User: A phenylalanine on one helix of my target, a DUF4325 domain-containing protein from Pseudomonadota, faces an 80-residue minibinder.

Target: MSVFNIGQQFSNDPQGRYYSDGKGSGEEFREKHLKAKLSELASGETLTIILDDDVDGYGSSFLTEGFAGMVKYGYMKADVLLSKIQFKYSDSDFAFYEKKVRQYISEAKFDSKKYEPTKPFGAA

Starting binder: SSEQEAESEALEAQADEVLRRISEAEDNNDLEAMQQLDKELDELEKKFKAVGDGQAAKFMYFQRRFLQKKMERLKARLAA

Co-folded model of the target and the binder:
């Protein structure tokens, strides 16, 4: 079982769509973490994403660009992505974020946009 | 209740439309639109509370907080 803890491994304040929006964006999460974690899965293995560890809430733009961006940019079909991810949280309020992520993935159109990085490299 | 659930679902559709408009306003750096959409998020939070959907209300609250951060960043850039 593979695990990714957003609050511990990525950001305590996941918000924003693109690199240009600052640290913790959906683009950053997808390109630097989610793609790699999904590509590392063995056949039949799922990725468990911990949502509520030192994170108070998620921006809709983060969830859309981060998760649904996998589908929009043609990295993975929606039904495959939905079958490969699971969510973990003890705070029941985070069930709403899981619902939104699954909704955004389901609504995304496969390979409907070409990915071009918004900030090709960091500051300095 | 079943009636409250239907009201919440209708409000969620309205909220999704507002969030789409927020995404557009952010992409265009449209501060005036963001200010109007901030008010719409506030109203949706109140409506979700009124129908007893605390999770959706909390979701609206956080989306509003994030929009306000974006507006403050944009105001600072315009003032520079």
């Amino acid at each position: 079982m593979s695990v990714f803890n957003i609050g511990q491994q990525f950001s305590n304040d996941p918000q924003g769509r693109y690199y240009s929006d600052g640290k913790g964006s959906g683009e950053e999460f997808r390109e630097k973490h989610l793609k790699a974690k999904l590509s590392e899965l063995a056949s039949g293995e799922t990725l468990t994403i911990i949502l509520d560890d030192d994170v108070d809430g998620y921006g809709s733009s983060f969830l859309t660009e981060g998760f649904a961006g996998m589908v929009k940019y043609g990295y993975m079909k929606a039904d495959v992505l939905l079958s490969k991810i699971q969510f973990k949280y003890s705070d029941s309020d985070f069930a709403f974020y899981e619902k939104k992520v699954r909704q955004y993935i389901s609504e995304a159109k496969f390979d409907s946009k070409k990915y071009e990085p918004t900030k090709p490299f960091g500051a300095a | 209740s079943s009636e409250q659930e239907a009201e919440s679902e209708a409000l969620e559709a309205q909220a999704d439309e507002v969030l789409r408009r927020i995404s557009e306003a952010e992409d265009n750096n449209d501060l005036e639109a963001m200010q109007q959409l901030d008010k719409e998020l506030d109203e949706l939070e109140k409506k979700f509370k009124a129908v007893g959907d605390g999770q959706a209300a909390k979701f609206m609250y956080f989306q509003r907080r994030f929009l306000q951060k974006k507006m403050e960043r944009l105001k600072a850039r315009l003032a520079a």

What do we have to judge mutations by?

Advisor: Structures and binding changes alike are computed predictions, with nothing measured in a lab. That phenylalanine, target Phe96, meets the binder's first and third helices. Each mutant is compared with the working design, initially your starting sequence.

User: How would lysine in place of Leu19 change the interaction with the target?

Advisor: It is predicted to weaken it greatly, so leucine stays. On the first helix, Leu19 rests against target Ser60. Lysine instead reaches target Asp13, Gln15 and the Gly57 backbone, and the binder sits differently. A charge may be hard to accommodate in the original arrangement.

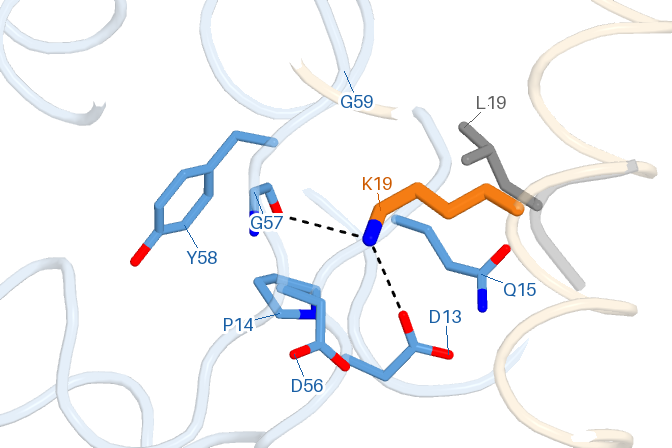
Lysine (orange) in place of Leu19 (gray, old binder overlaid on the new pose), with target Asp13, Gln15 and Gly57 in blue. Here and below, any dashes link polar atoms that lie close in one sampled model; the text counts only contacts that most of the models share.

User: Would you expect lysine in place of Phe59, with leucine in place of Phe66, to loosen the binder's hold?

Advisor: Yes, the modelled hold loosens sharply, and the pair is dropped. Both lie on the third helix. Phe59 nestles against target Phe96, Tyr97 and Lys100; lysine keeps only Phe96, adding a hydrogen bond to the Asp93 backbone. Leu66 keeps target Gln15 but loses Gly57, Tyr58 and Gly59. This mutant alone cannot apportion the blame.

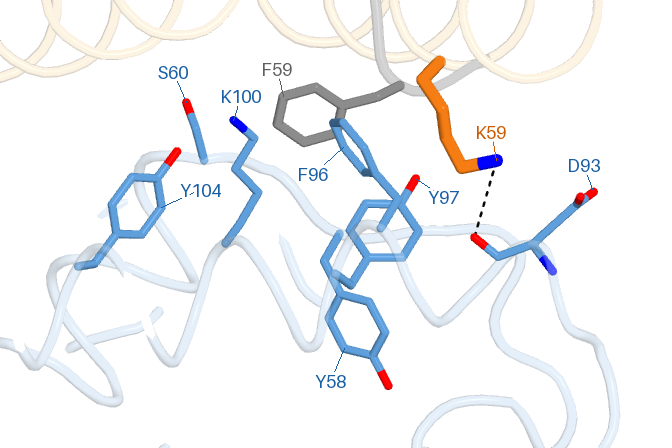
Lysine in place of Phe59, with target Asp93, Phe96, Tyr97 and Lys100.

User: Is the mutant with glutamine in place of Ser23 a poorer binder than the working design?

Advisor: No, it is predicted to be equivalent, and is not adopted. The first-helix serine hydrogen-bonds to target Arg17. Glutamine lies against that arginine with a backbone hydrogen bond, apparently an even trade.

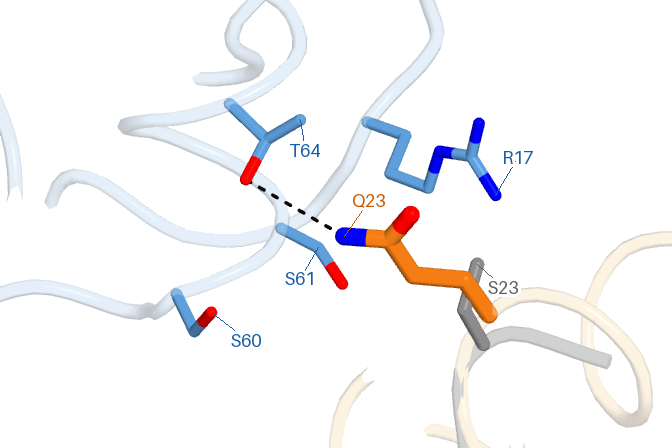
Glutamine in place of Ser23, with target Arg17 and Ser61.

User: How would phenylalanine in place of Glu12 affect binding?

Advisor: It would weaken predicted binding, so glutamate stays. Either side chain touches target Phe96 from the first helix, but only glutamate forms a salt bridge with target Lys99. The ring seems not to repay that loss.

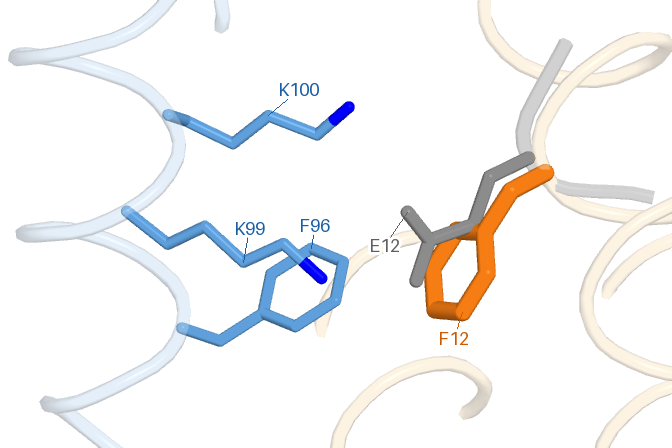
Phenylalanine in place of Glu12, with target Phe96 and Lys99.

User: Would serine in place of Asp16 loosen the hold?

Advisor: Yes, the computed hold loosens, and aspartate remains. From the first helix, Asp16 pairs with target Lys100 and hydrogen-bonds to Gln103. Short, neutral serine only grazes Gln103, suggesting that those polar links matter.

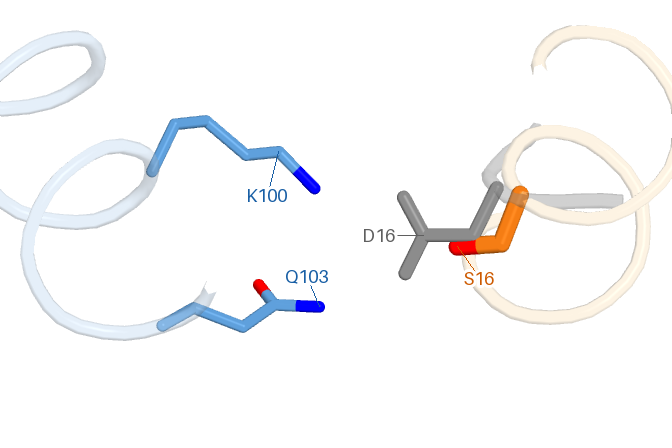
Serine in place of Asp16, with target Lys100 and Gln103.

User: Does arginine in place of Asp27 make a poorer binder?

Advisor: Yes, it is predicted to be poorer and is set aside. This first-helix aspartate only brushes target Arg17 and Tyr18. Arginine leans on Tyr18 but brings positive charge close to Arg17, so repulsion probably outweighs the added contact.

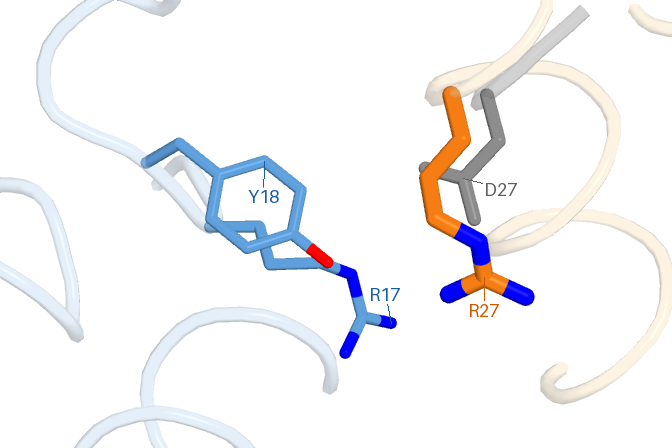
Arginine in place of Asp27, with target Arg17 and Tyr18.

User: How would glycine in place of Phe59, plus tyrosine in place of Phe62, change the interaction?

Advisor: It is expected to weaken greatly, so neither is kept. Glycine has no side chain and nearly loses touch with target Phe96 and Tyr97. One helical turn along, Tyr62 preserves the old ring's contacts with target Asp56 and Gly57. The missing ring at 59 is the likelier cause, though it is not isolated.

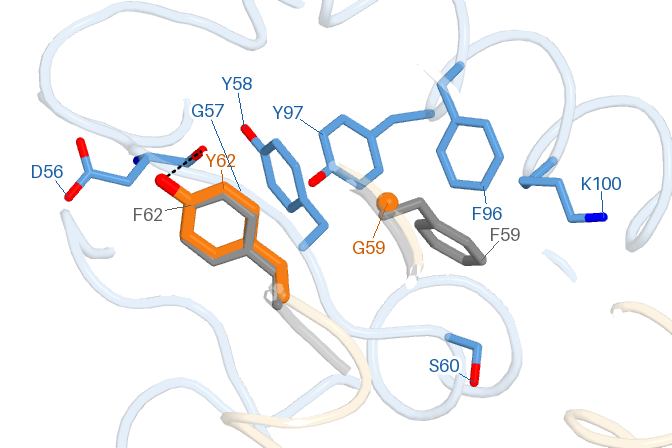
Glycine in place of Phe59 and tyrosine in place of Phe62, with target Asp56, Gly57, Phe96 and Tyr97.

User: Would you expect leucine in place of Phe66, by itself, to loosen the hold?

Advisor: No, the predicted hold tightens, and this becomes the working design. Leucine touches only target Gln15, leaving the Gly57 to Gly59 loop, while binder Phe62 gains contact with target Tyr58. The smaller residue may let its neighbor settle, although polar links to target Arg17 and Asp13 are lost. This also points to Lys59 as the problem in the earlier pair.

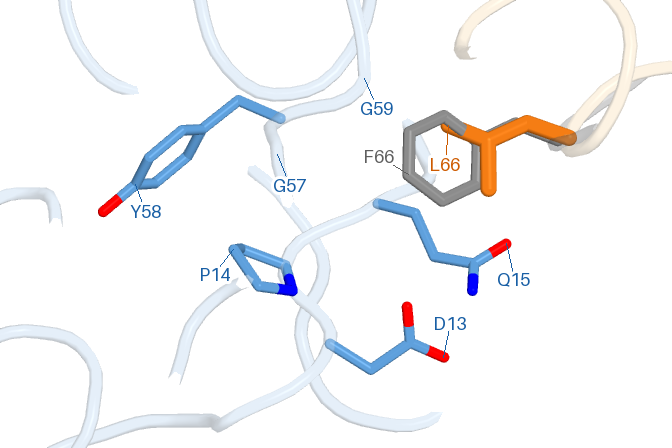
Leucine in place of Phe66, with target Gln15, Gly57, Tyr58 and Gly59.

User: Is the mutant with asparagine in place of Gln63 a poorer binder?

Advisor: Yes, it is modelled as poorer, so glutamine stays. From the third helix, Gln63 hydrogen-bonds to the target backbone at Tyr58 and Ser60. Asparagine, one carbon shorter, keeps only the Ser60 bond. Reach probably matters, though contacts elsewhere also shift.

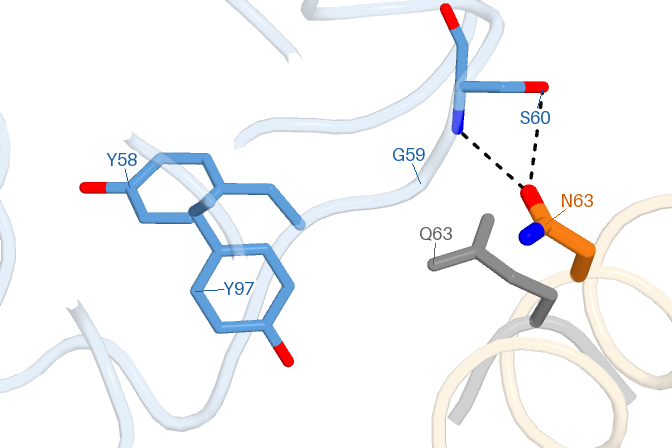
Asparagine in place of Gln63, with target Tyr58, Gly59 and Ser60.

User: How would glutamate in place of Ser23, with arginine in place of Lys69, change the interaction?

Advisor: They are predicted to strengthen it, and both join the working design. Beforehand, Ser23 barely reaches target Arg17, and third-helix Lys69 skims target Gln15. Now Glu23 lies along Arg17 and hydrogen-bonds to target Ser61, while Arg69 forms a salt bridge with target Asp13. Both suit the nearby charges, and either could supply the gain.

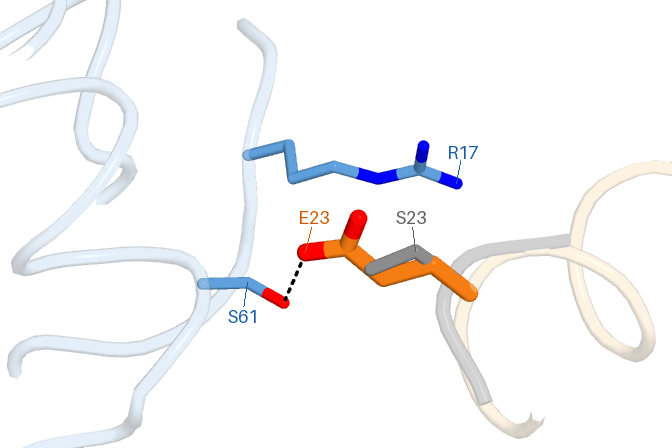
Glutamate in place of Ser23, with target Arg17 and Ser61.

User: Would arginine in place of Gly54, with tyrosine in place of Phe62, loosen the hold?

Advisor: No, the computed hold is about the same, and neither is carried forward. Third-helix Gly54 has no stable target partner, whereas arginine pairs with target Asp93. Tyrosine covers target Asp56, Gly57 and Tyr58 just as phenylalanine does. The added salt bridge brings no evident net benefit.

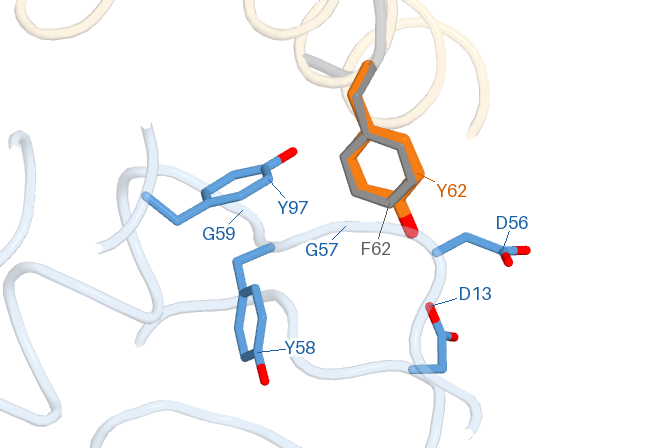
Tyrosine in place of Phe62, with target Asp56, Gly57 and Tyr58.

User: Does alanine in place of Glu5 give a poorer binder?

Advisor: No, predicted binding is equivalent, and glutamate stays. Neither residue, early in the first helix, makes lasting contact with the target.

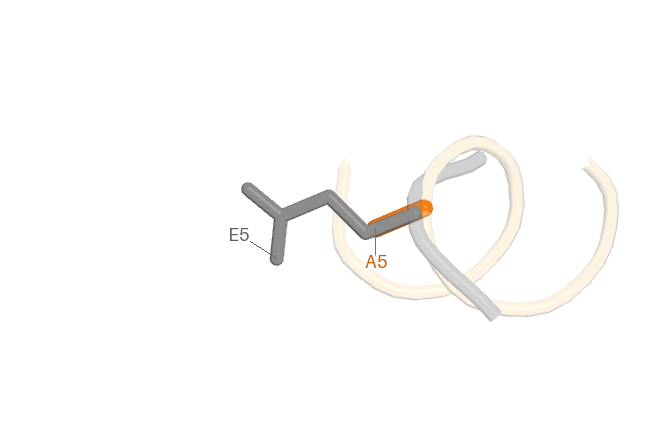
Alanine in place of Glu5, with no target residue near enough to draw.

User: How would arginine in place of Lys58 change the interaction?

Advisor: The prediction is little change, so lysine remains. It already pairs with target Asp93 from the third helix. Arginine bridges to target Asp91 too, but surface salt bridges compete with water, which may limit their value.

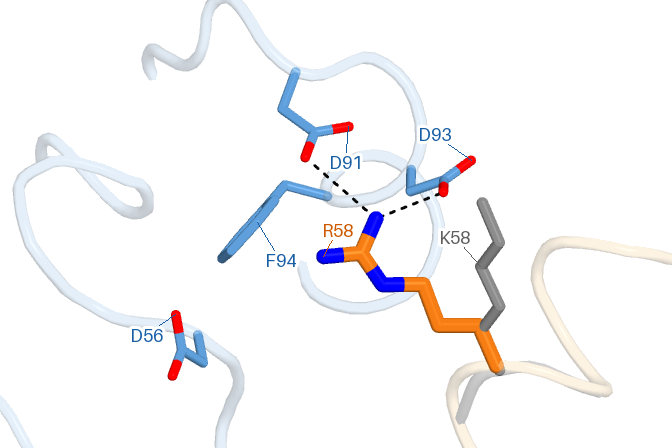
Arginine in place of Lys58, with target Asp91 and Asp93.

User: Would you expect alanine in place of Glu9, alongside arginine in place of Lys58, to loosen the hold?

Advisor: No, the modelled hold is essentially unchanged, and the working design stands. First-helix position 9 has no steady target contact either way, and Arg58 again adds target Asp91 to the existing Asp93 pairing.

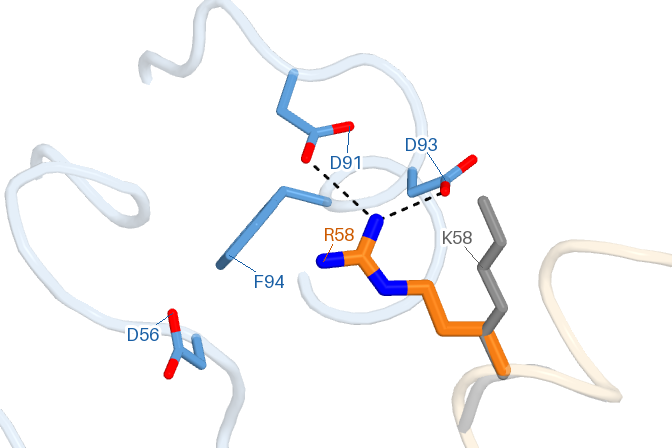
Arginine in place of Lys58, with target Asp56, Asp91 and Asp93.

User: Is the mutant with arginine in place of both Gly54 and Lys58 a poorer binder?

Advisor: No, it is predicted to be equivalent, and is not taken up. Arg54 gains a salt bridge to target Asp93, while Arg58 keeps that partner and adds target Asp91 and the Asp56 backbone. One positive residue seems sufficient for this acidic patch.

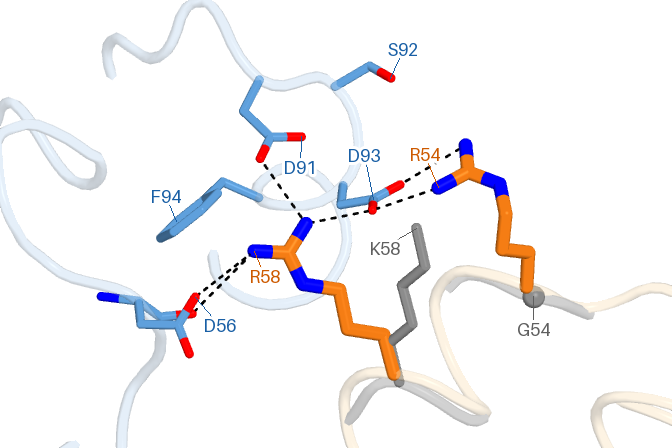
Arginine in place of Gly54 and Lys58, with target Asp56, Asp91 and Asp93.

User: How would methionine in place of Phe59, with tyrosine in place of Phe62, change the interaction?

Advisor: It is predicted to weaken greatly, so both are dropped. Methionine still touches target Phe96 and Tyr97 but loses Lys100. Tyr62 loses target Asp56, and binder Glu12 slips off Phe96. Since Tyr62 is tolerated alongside Arg54, the likelier explanation is that flexible methionine cannot replace a broad, flat ring.

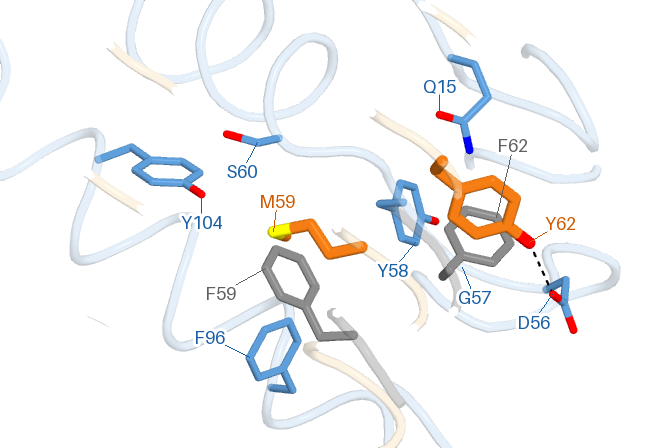
Methionine in place of Phe59 and tyrosine in place of Phe62, with target Asp56, Tyr58 and Phe96.

User: Which design comes out best overall?

Advisor: The one carrying Glu23, Leu66 and Arg69. It is predicted to bind far better than the start, with a confidently modelled interface.

Final binder: SSEQEAESEALEAQADEVLRRIEEAEDNNDLEAMQQLDKELDELEKKFKAVGDGQAAKFMYFQRRLLQRKMERLKARLAA

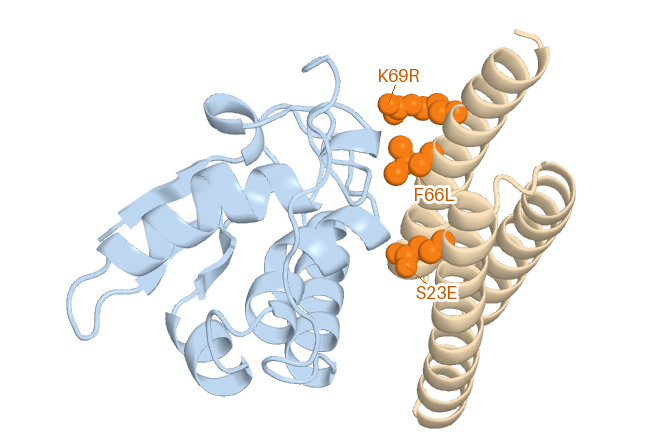
The final complex, with the target pale blue, the binder pale orange and the side chains that differ from the start as orange spheres.

User: What does this target want from a binder?

Advisor: The predictions favor phenylalanine at binder position 59 against target Phe96, Tyr97 and Lys100; every mutant replacing it fares far worse, though each carries a second mutation. Along the target's loops, they favor an aromatic ring at 62, glutamine's reach at 63 and leucine over phenylalanine at 66, with Leu19 against target Ser60.

Around that center, they favor complementary charges: binder Glu12 and Asp16 facing target Lys99 and Lys100, a positive residue at 58 facing target Asp93, and binder Glu23 and Arg69, taken together, facing target Arg17 and Asp13. They argue against lysine at 19, arginine at 27 and removing the acids at 12 or 16, and show no reward for extra arginines around target Asp93.